The target is N-acetylmuramoyl-L-alanine amidase from Clostridium.

Target sequence: MKKTIADVDFGHGGTDPGSCSYGVKEAEQVLSLKPYLDKSAERYPLLELRYTRTTDDFVSLEDRVKHANRIPADIFVSIHMNSFGNSSANGVETWIDYGSTKSPEVANKIHENLVNVFPVNRGVKVCASNCRFYVLRYSNMAACLIELGFISNKNDLTIFNNNKQAIADAIIDGIASHYGLVAEETSNKEEKPQIKEEGKLLEHCKNNVLNFGEKGTYVFLAQSAMKALGLYNGPIDGSYGPAKGNGSFYQAVVNLNAKLGFKNDSYLGPACWTYILTK

Starting minibinder sequence: MTLQELMEKMDRIILRFFQNPDNPPTEEDYQEVDRAYSKLSKEEKTQVLQRLRNFLIYGPKYYGYSGFF

Folding the sequences together gives this model.
Amino acid sequence: MKKTIADVDFGHGGTDPGSCSYGVKEAEQVLSLKPYLDKSAERYPLLELRYTRTTDDFVSLEDRVKHANRIPADIFVSIHMNSFGNSSANGVETWIDYGSTKSPEVANKIHENLVNVFPVNRGVKVCASNCRFYVLRYSNMAACLIELGFISNKNDLTIFNNNKQAIADAIIDGIASHYGLVAEETSNKEEKPQIKEEGKLLEHCKNNVLNFGEKGTYVFLAQSAMKALGLYNGPIDGSYGPAKGNGSFYQAVVNLNAKLGFKNDSYLGPACWTYILTK
Amino acid sequence: MTLQELMEKMDRIILRFFQNPDNPPTEEDYQEVDRAYSKLSKEEKTQVLQRLRNFLIYGPKYYGYSGFF
């Protein structure tokens, strides 16, 4: 059976950082979606992703378009974050080219999914005839350019960073719906999961740095995992402390950090979480 | 408590918390889990860890908990 080919274009790259705000670069932000897009596409056996770049490299506008046209791709999706001098500007928008007959349906399907992630909907927009995006104008297939919120808006940047898999799923599901592709996992609840990547619950753990004196479910999870690994032999009591001596959870965390190259560190951070939950 | 019962209790503790963060494990929950855990063989502890990892990585629906998250 013939695969649908989506060419995904991460905007900017290399010497072109894109817009920069809050210590992050647009080129890096959009590229960070790649593993989530790859994971999302695995659900669709008849979907193949191609990328105009997979690293922080400069790619000219001409080469982005040539890449899509030479495959040829069935759809070209350029991924950006918006920016504006007024930091209150926010929301997701999707652009299609002036006069395009191929792009409106798939762009709308992608965008409808994205508004479930970004609360502010700026809509699907059509380029003016005298102000067209190069990559949309010169691509030979259905094409859209997505602004995944404003990098200059702290809330939109937070939404982006906390919802990367949901953003990827919105894009991939929109493409799949347009081309009539069927997800392998969604059709059969008896099948074992095919997904090898981090889930939402794992990300919640990794984002929760545990410190001495903390109590509750995250401490319970860490104690349980570390005890099973032989890294902790004390009680599973959901308490980080008050003991610091031999056999304490405090000492177990310090020992784990030392094993991971962090001297005298009592914070159970992302490296610790990754080790105990994935190794 | 059997190994399966322990693993299902740990699943529900995790689900309860992520549905409502103001609902952490009770003192009874900690004591029950700790007592059951202390009796596990090394092989059984490995099975608990693998279930915990799968639950956190693939989500609750991996074990049939539909409608959570």

All structures and binding effects here are model predictions, and experiments could show something different.

## Round 1

Binder Tyr30 touches target Phe220, Asp34 forms a salt bridge with target Lys227, and Leu49 rests against target Ala225, Ala228 and Leu229. What does Tyr30Phe/Asp34Ser/Leu49Ala do?

Predicted affinity is far lower, with no reliable pose. Losing a charge and nonpolar bulk together may be too costly. The starting design remains the template, the best design so far.

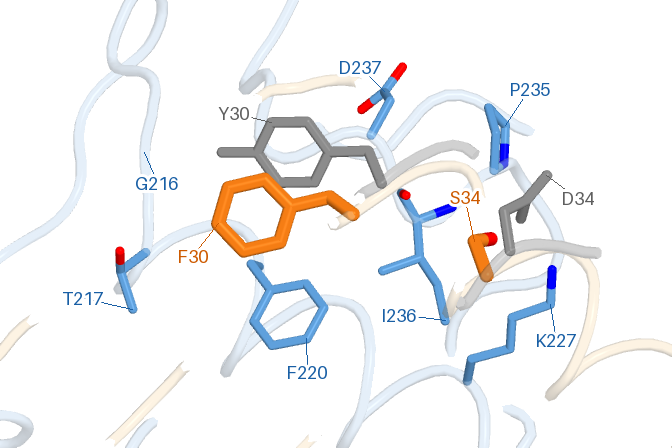
Tyr30Phe/Asp34Ser, overlaid on the template's pose near target Phe220 and Lys227, with old side chains gray, new ones orange and target residues blue. Here and below, any dashes link polar atoms that lie close in one sampled model; the description keeps to bonds found in a majority of the models.

## Round 2

How does Ile13Val/Leu56Tyr/Tyr62Thr fare, given that binder Ile13 meets target Phe220, Tyr62 meets target Pro193, and Leu56 sits among target Leu201, Cys205 and Leu277?

It has lower predicted affinity. Binder Val13 keeps its contact, but Thr62 does not. Tyr56 hydrogen-bonds to target Ser224 while giving up a backbone bond to target Leu202. The binder shifts and loses its salt bridge to target Lys227, perhaps to accommodate the ring.

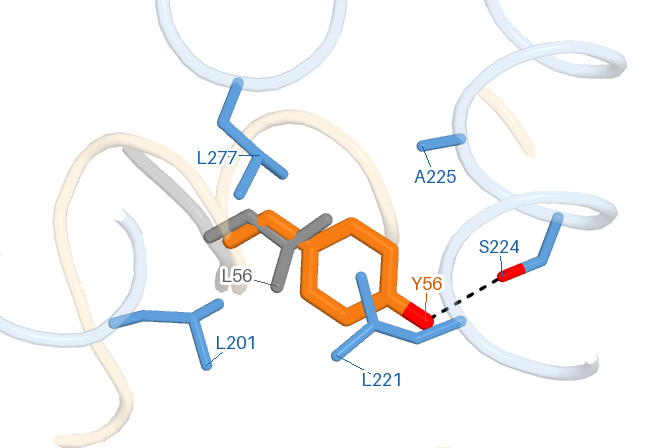
Leu56Tyr among target Leu201, Ser224 and Leu277.

## Round 3

Binder Val33 touches target Phe220, Asp34 pairs with target Lys227, and Arg53 hydrogen-bonds to the target's backbone at Ile276, Leu277 and Lys279. What follows from Val33Trp/Asp34Arg/Arg53Leu?

The result is far lower predicted affinity and an uncertain placement. Binder Arg34 may repel the lysine, and a leucine side chain cannot supply arginine's hydrogen bonds.

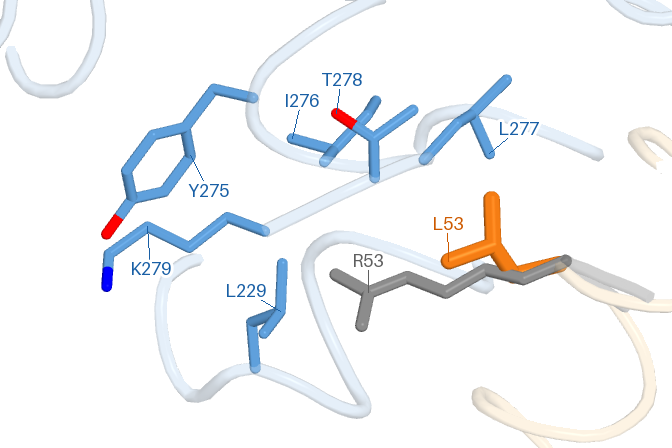
Arg53Leu, overlaid on the template's pose beside target Ile276 through Lys279.

## Round 4

What about the milder Arg53Lys/Leu56Met, at the binder's helix 3 positions that both touch target Leu277?

Predicted affinity is again far lower. Binder Lys53 keeps only the hydrogen bond to target Lys279, and Met56 loses target Cys205 and Leu202. Preserving charge and nonpolar character is apparently not enough, so shape probably matters.

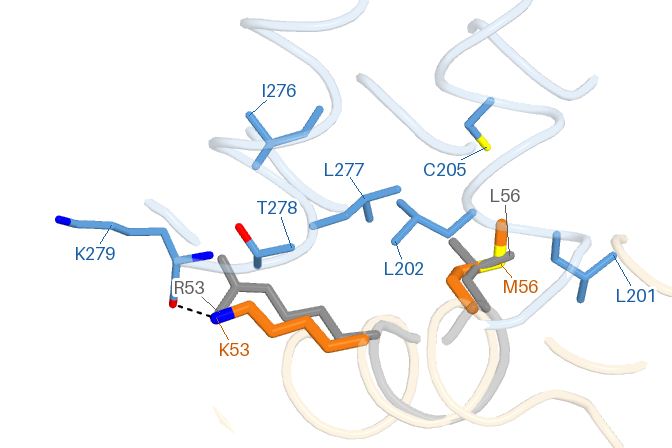
Arg53Lys/Leu56Met with target Leu201, Cys205, Leu277 and Lys279.

## Round 5

Binder Met10 and Val33 both contact target Phe220, while Tyr58 touches target Ile195. Where does Met10Ser/Val33Tyr/Tyr58Val lead?

It leads to much lower predicted affinity. Binder Tyr33 reaches target Ile236, but Ser10 and Val58 only graze the target. Reduced nonpolar cover and a shifted pose may outweigh the added contact.

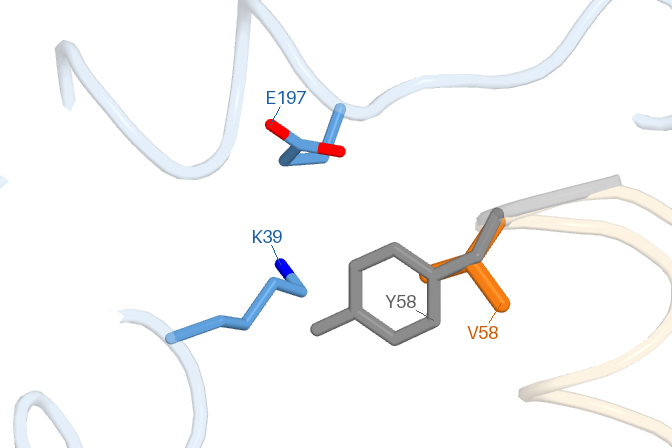
Tyr58Val with target Lys39 and Glu197.

## Round 6

What happens with Met10Tyr/Pro25Glu/Leu49Glu, whose original residues touch target Phe220, Thr217 and the patch around Ala228, respectively?

Predicted affinity falls far below the template's, and no dependable pose emerges. One plausible cost is placing binder Glu49's charge against a nonpolar surface.

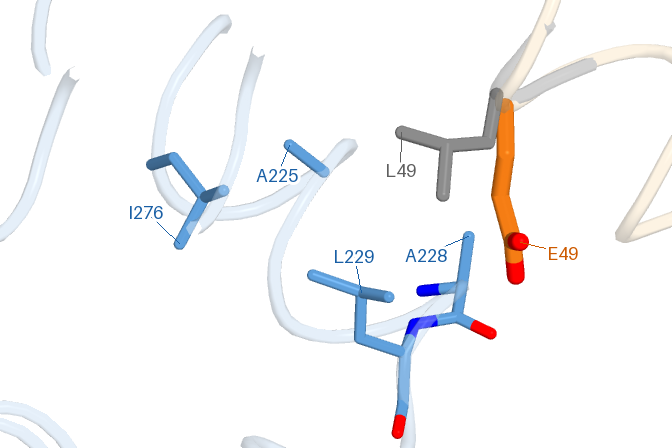
Leu49Glu, overlaid on the template's pose near target Ala225, Ala228 and Leu229.

## Round 7

Binder Pro25 lies against target Thr217, while Arg53 and Leu56 meet target Leu277 and its neighbors. How does Pro25Arg/Arg53Glu/Leu56Gln compare?

Its predicted affinity is far lower, and its position is unresolved. Glutamate cannot donate hydrogen bonds to backbone carbonyls, and glutamine probably suits the target's leucines poorly.

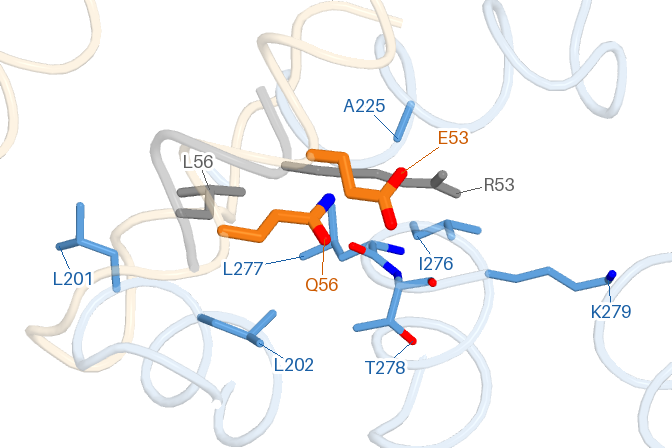
Arg53Glu/Leu56Gln, overlaid on the template's pose near target Leu201 and Leu277.

## Round 8

In binder helix 1, Ile14 touches target Leu221, and Phe18 meets target Leu201, His204 and Tyr218. What does Ile14Thr/Phe18Tyr/Tyr62Ile do, altering these and the loop contact with target Pro193?

It makes predicted affinity much lower, leaving no trustworthy pose. The two new hydroxyls may be costly to bury.

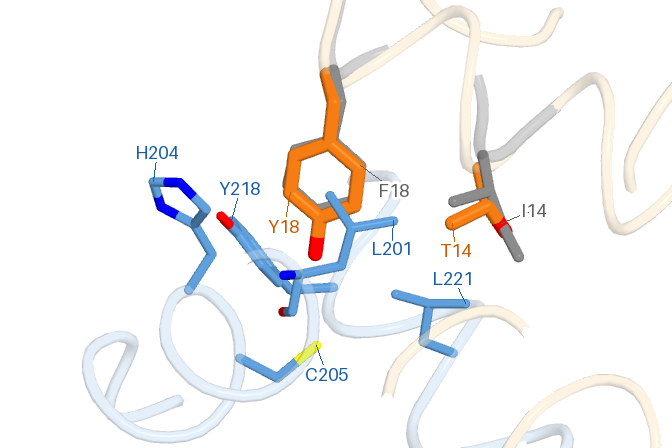
Ile14Thr/Phe18Tyr, overlaid on the template's pose near target His204, Tyr218 and Leu221.

## Round 9

Binder Ile13, Leu49 and Tyr58 contact target Phe220, the Ala228 patch and Ile195, respectively. What comes of Ile13Met/Leu49Tyr/Tyr58Met?

Predicted affinity is lower. Binder Met13 keeps its contact and Tyr49 adds hydrogen bonds to the target's backbone at Ile276 and Lys279, but Met58 loses target Ile195. The new bonds apparently do not repay the losses as the binder shifts.

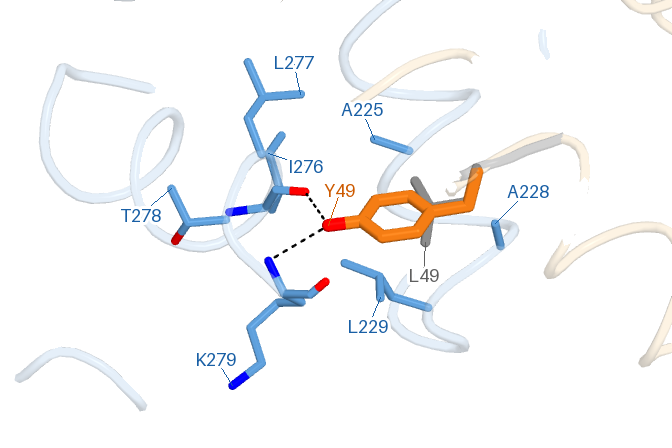
Leu49Tyr with target Ala228, Ile276 and Lys279.

## Round 10

Binder Tyr37 lies against target Lys227 and Ile236 and hydrogen-bonds to target Ser224's backbone, while binder Ser38 and Phe68 lack steady partners. How does Tyr37Phe/Ser38Asp/Phe68Tyr fare?

Predicted affinity is higher, and this becomes the template. Binder Phe37 trades the hydrogen bond for contact with target Ala228, Asp38 forms a salt bridge with target Lys227, and Tyr68 stays unengaged. Another acid beside the lysine plausibly helps, though no replacement is tested alone.

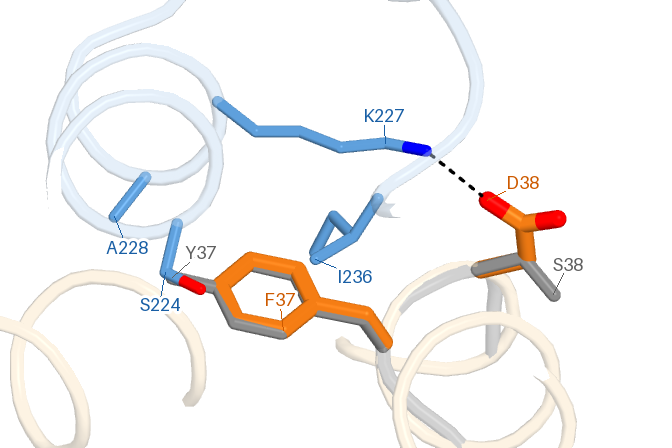
Tyr37Phe/Ser38Asp with target Ser224, Lys227 and Ala228.

## Round 11

In the loop after binder helix 1, Pro21 has no lasting contact and Pro24 just brushes target Thr217. What does Pro21Arg/Pro24Leu bring?

It brings higher predicted affinity, and both replacements carry forward. Binder Arg21 hydrogen-bonds to target Tyr218, while Leu24 remains peripheral. The new bond or a less constrained loop could be responsible.

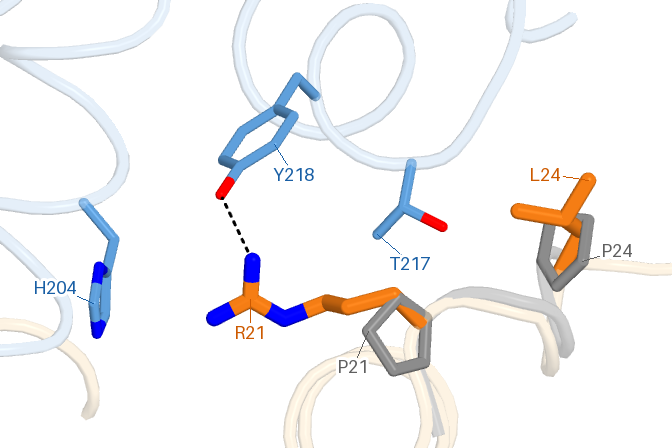
Pro21Arg/Pro24Leu near target Thr217 and Tyr218.

## Round 12

Binder Ile14 touches target Leu221, Arg21 bonds to target Tyr218, and Phe37 covers target Lys227 and Ile236. What is the effect of Ile14Asn/Arg21Glu/Phe37Asp?

Predicted affinity drops far lower, and the binder cannot be placed reliably. Even beside a lysine, an acid may be a poor substitute for a ring, and binder Asn14 removes further nonpolar surface.

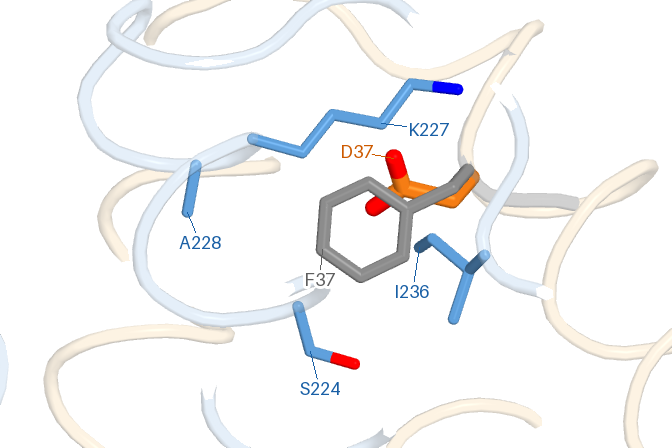
Phe37Asp, overlaid on the template's pose near target Lys227 and Ile236.

## Round 13

Binder Phe18 and Phe55 both touch target Leu201, and Arg53 bonds to the target's backbone at Ile276 and Leu277. How does Phe18Leu/Arg53Leu/Phe55Lys compare?

Far lower predicted affinity results, without a credible pose. Losing both rings and the arginine's hydrogen bonds likely weakens neighboring anchors at once.

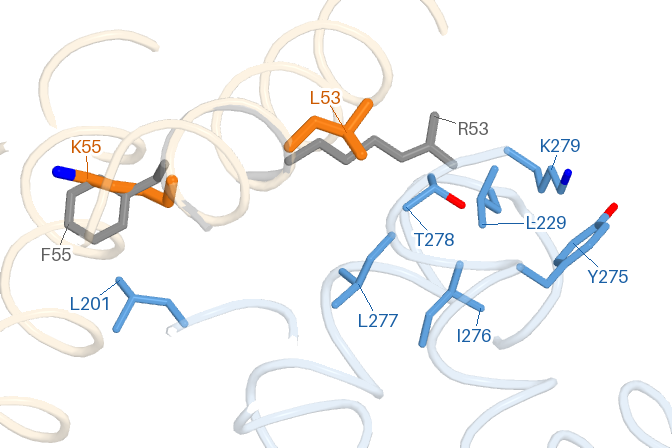
Arg53Leu/Phe55Lys, overlaid on the template's pose near target Leu201 and Leu277.

## Round 14

What follows from Arg21Gly/Lys45Arg/Phe69Tyr, when binder Arg21 bonds to target Tyr218, Lys45 touches target Ala228, and Phe69 meets target Glu197 and Leu201?

Predicted affinity is lower. Binder Arg45 keeps its contact, but Gly21 and Tyr69 disengage, and either loss could contribute.

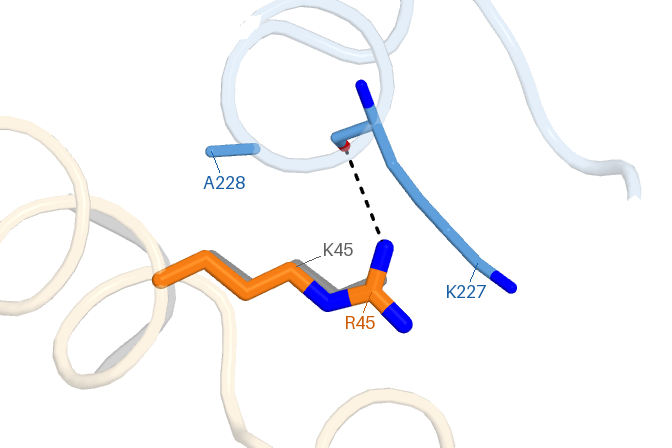
Lys45Arg beside target Lys227 and Ala228.

## Round 15

Binder Phe17 rests against target Thr217 and Tyr218, whereas binder Tyr68 has no steady partner. What does Phe17Leu/Tyr68Phe do?

The variant has far lower predicted affinity. Binder Leu17 touches the same residues, yet binder Phe18 and Arg21 both lose target Tyr218. The ring at position 17 may hold this region in register, although its effect is not isolated.

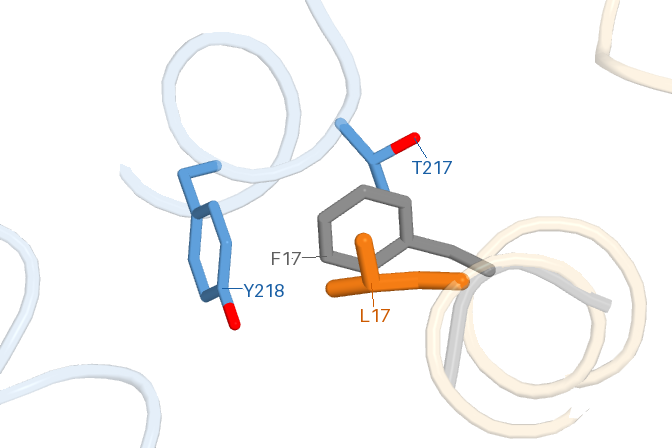
Phe17Leu against target Thr217 and Tyr218.

## Round 16

In binder helix 3, Lys45 touches target Ala228, Thr46 has no stable contact, and Ile57 shares a backbone hydrogen bond with target Gly199. Where does Lys45Leu/Thr46Asp/Ile57Lys lead?

Predicted affinity is higher, making this the template. Binder Leu45 keeps target Ala228, while Asp46 and Lys57 only skim the target. Leucine may suit the alanine better, but the contacts do not clearly explain the gain.

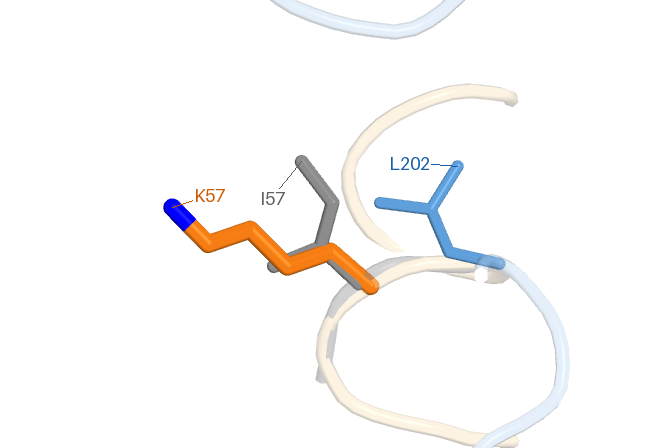
Ile57Lys near target Leu202.

## Round 17

Binder Asp34 pairs with target Lys227 and bonds to target Ile236's backbone, while Leu45 meets target Ala228. How does Asp34Ser/Leu45Met fare?

Predicted affinity is essentially unchanged, so the template stays. Binder Ser34 loses the salt bridge but keeps the hydrogen bond, and Met45 retains its contact. Binder Asp38 may be enough to partner the lysine.

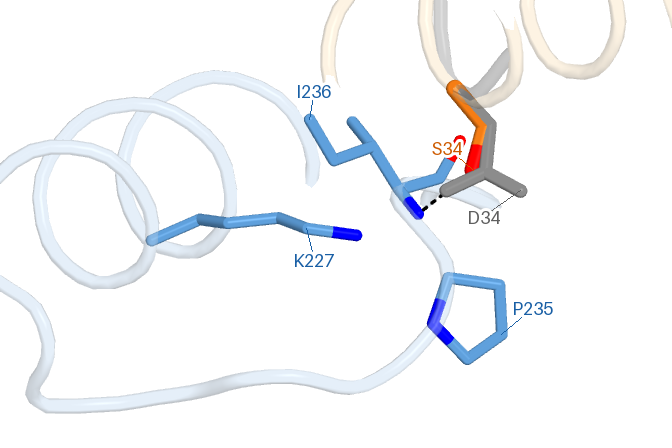
Asp34Ser with target Lys227, Pro235 and Ile236.

## What the predictions favor

The best design comes from round 16 and has far higher predicted affinity than the start. It carries Pro21Arg/Pro24Leu/Tyr37Phe/Ser38Asp/Lys45Leu/Thr46Asp/Ile57Lys/Phe68Tyr.

Final sequence: MTLQELMEKMDRIILRFFQNRDNLPTEEDYQEVDRAFDKLSKEELDQVLQRLRNFLKYGPKYYGYSGYF

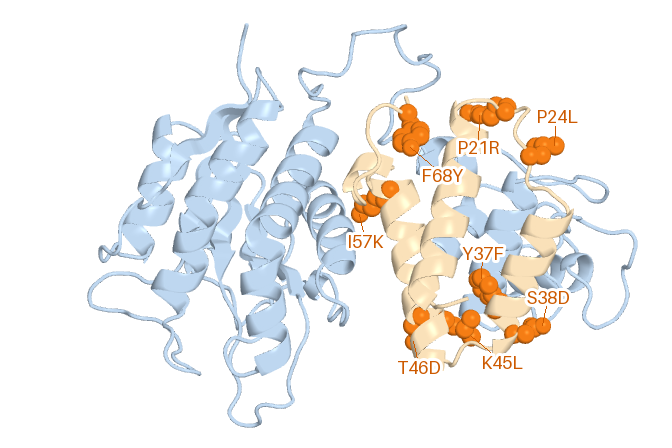
The final complex, with the target pale blue, the binder pale orange and the replaced side chains as orange spheres.

The predictions favor a broad nonpolar face. Binder Met10, Ile13, Tyr30 and Val33 surround target Phe220, and binder Ile14 covers target Leu221. The binder's rings at 17, 18 and 55 meet target Tyr218 or Leu201, and its Phe37 lies against target Ile236. Its leucines at 45, 49, 52 and 56 span target Ala228, Ala225 and Leu277.

Among polar groups, they favor arginine at binder position 53 for the target's C-terminal backbone, and acid near target Lys227, supplied by binder Asp34 and Asp38. Serine at 34 appears tolerable with Asp38 present.

Gains come from rounds that mostly alter the interface's edges. Although grouped replacements leave individual effects uncertain, the predictions argue against shrinking the central nonpolar residues, making them polar or charged, or replacing binder Arg53 or Leu56.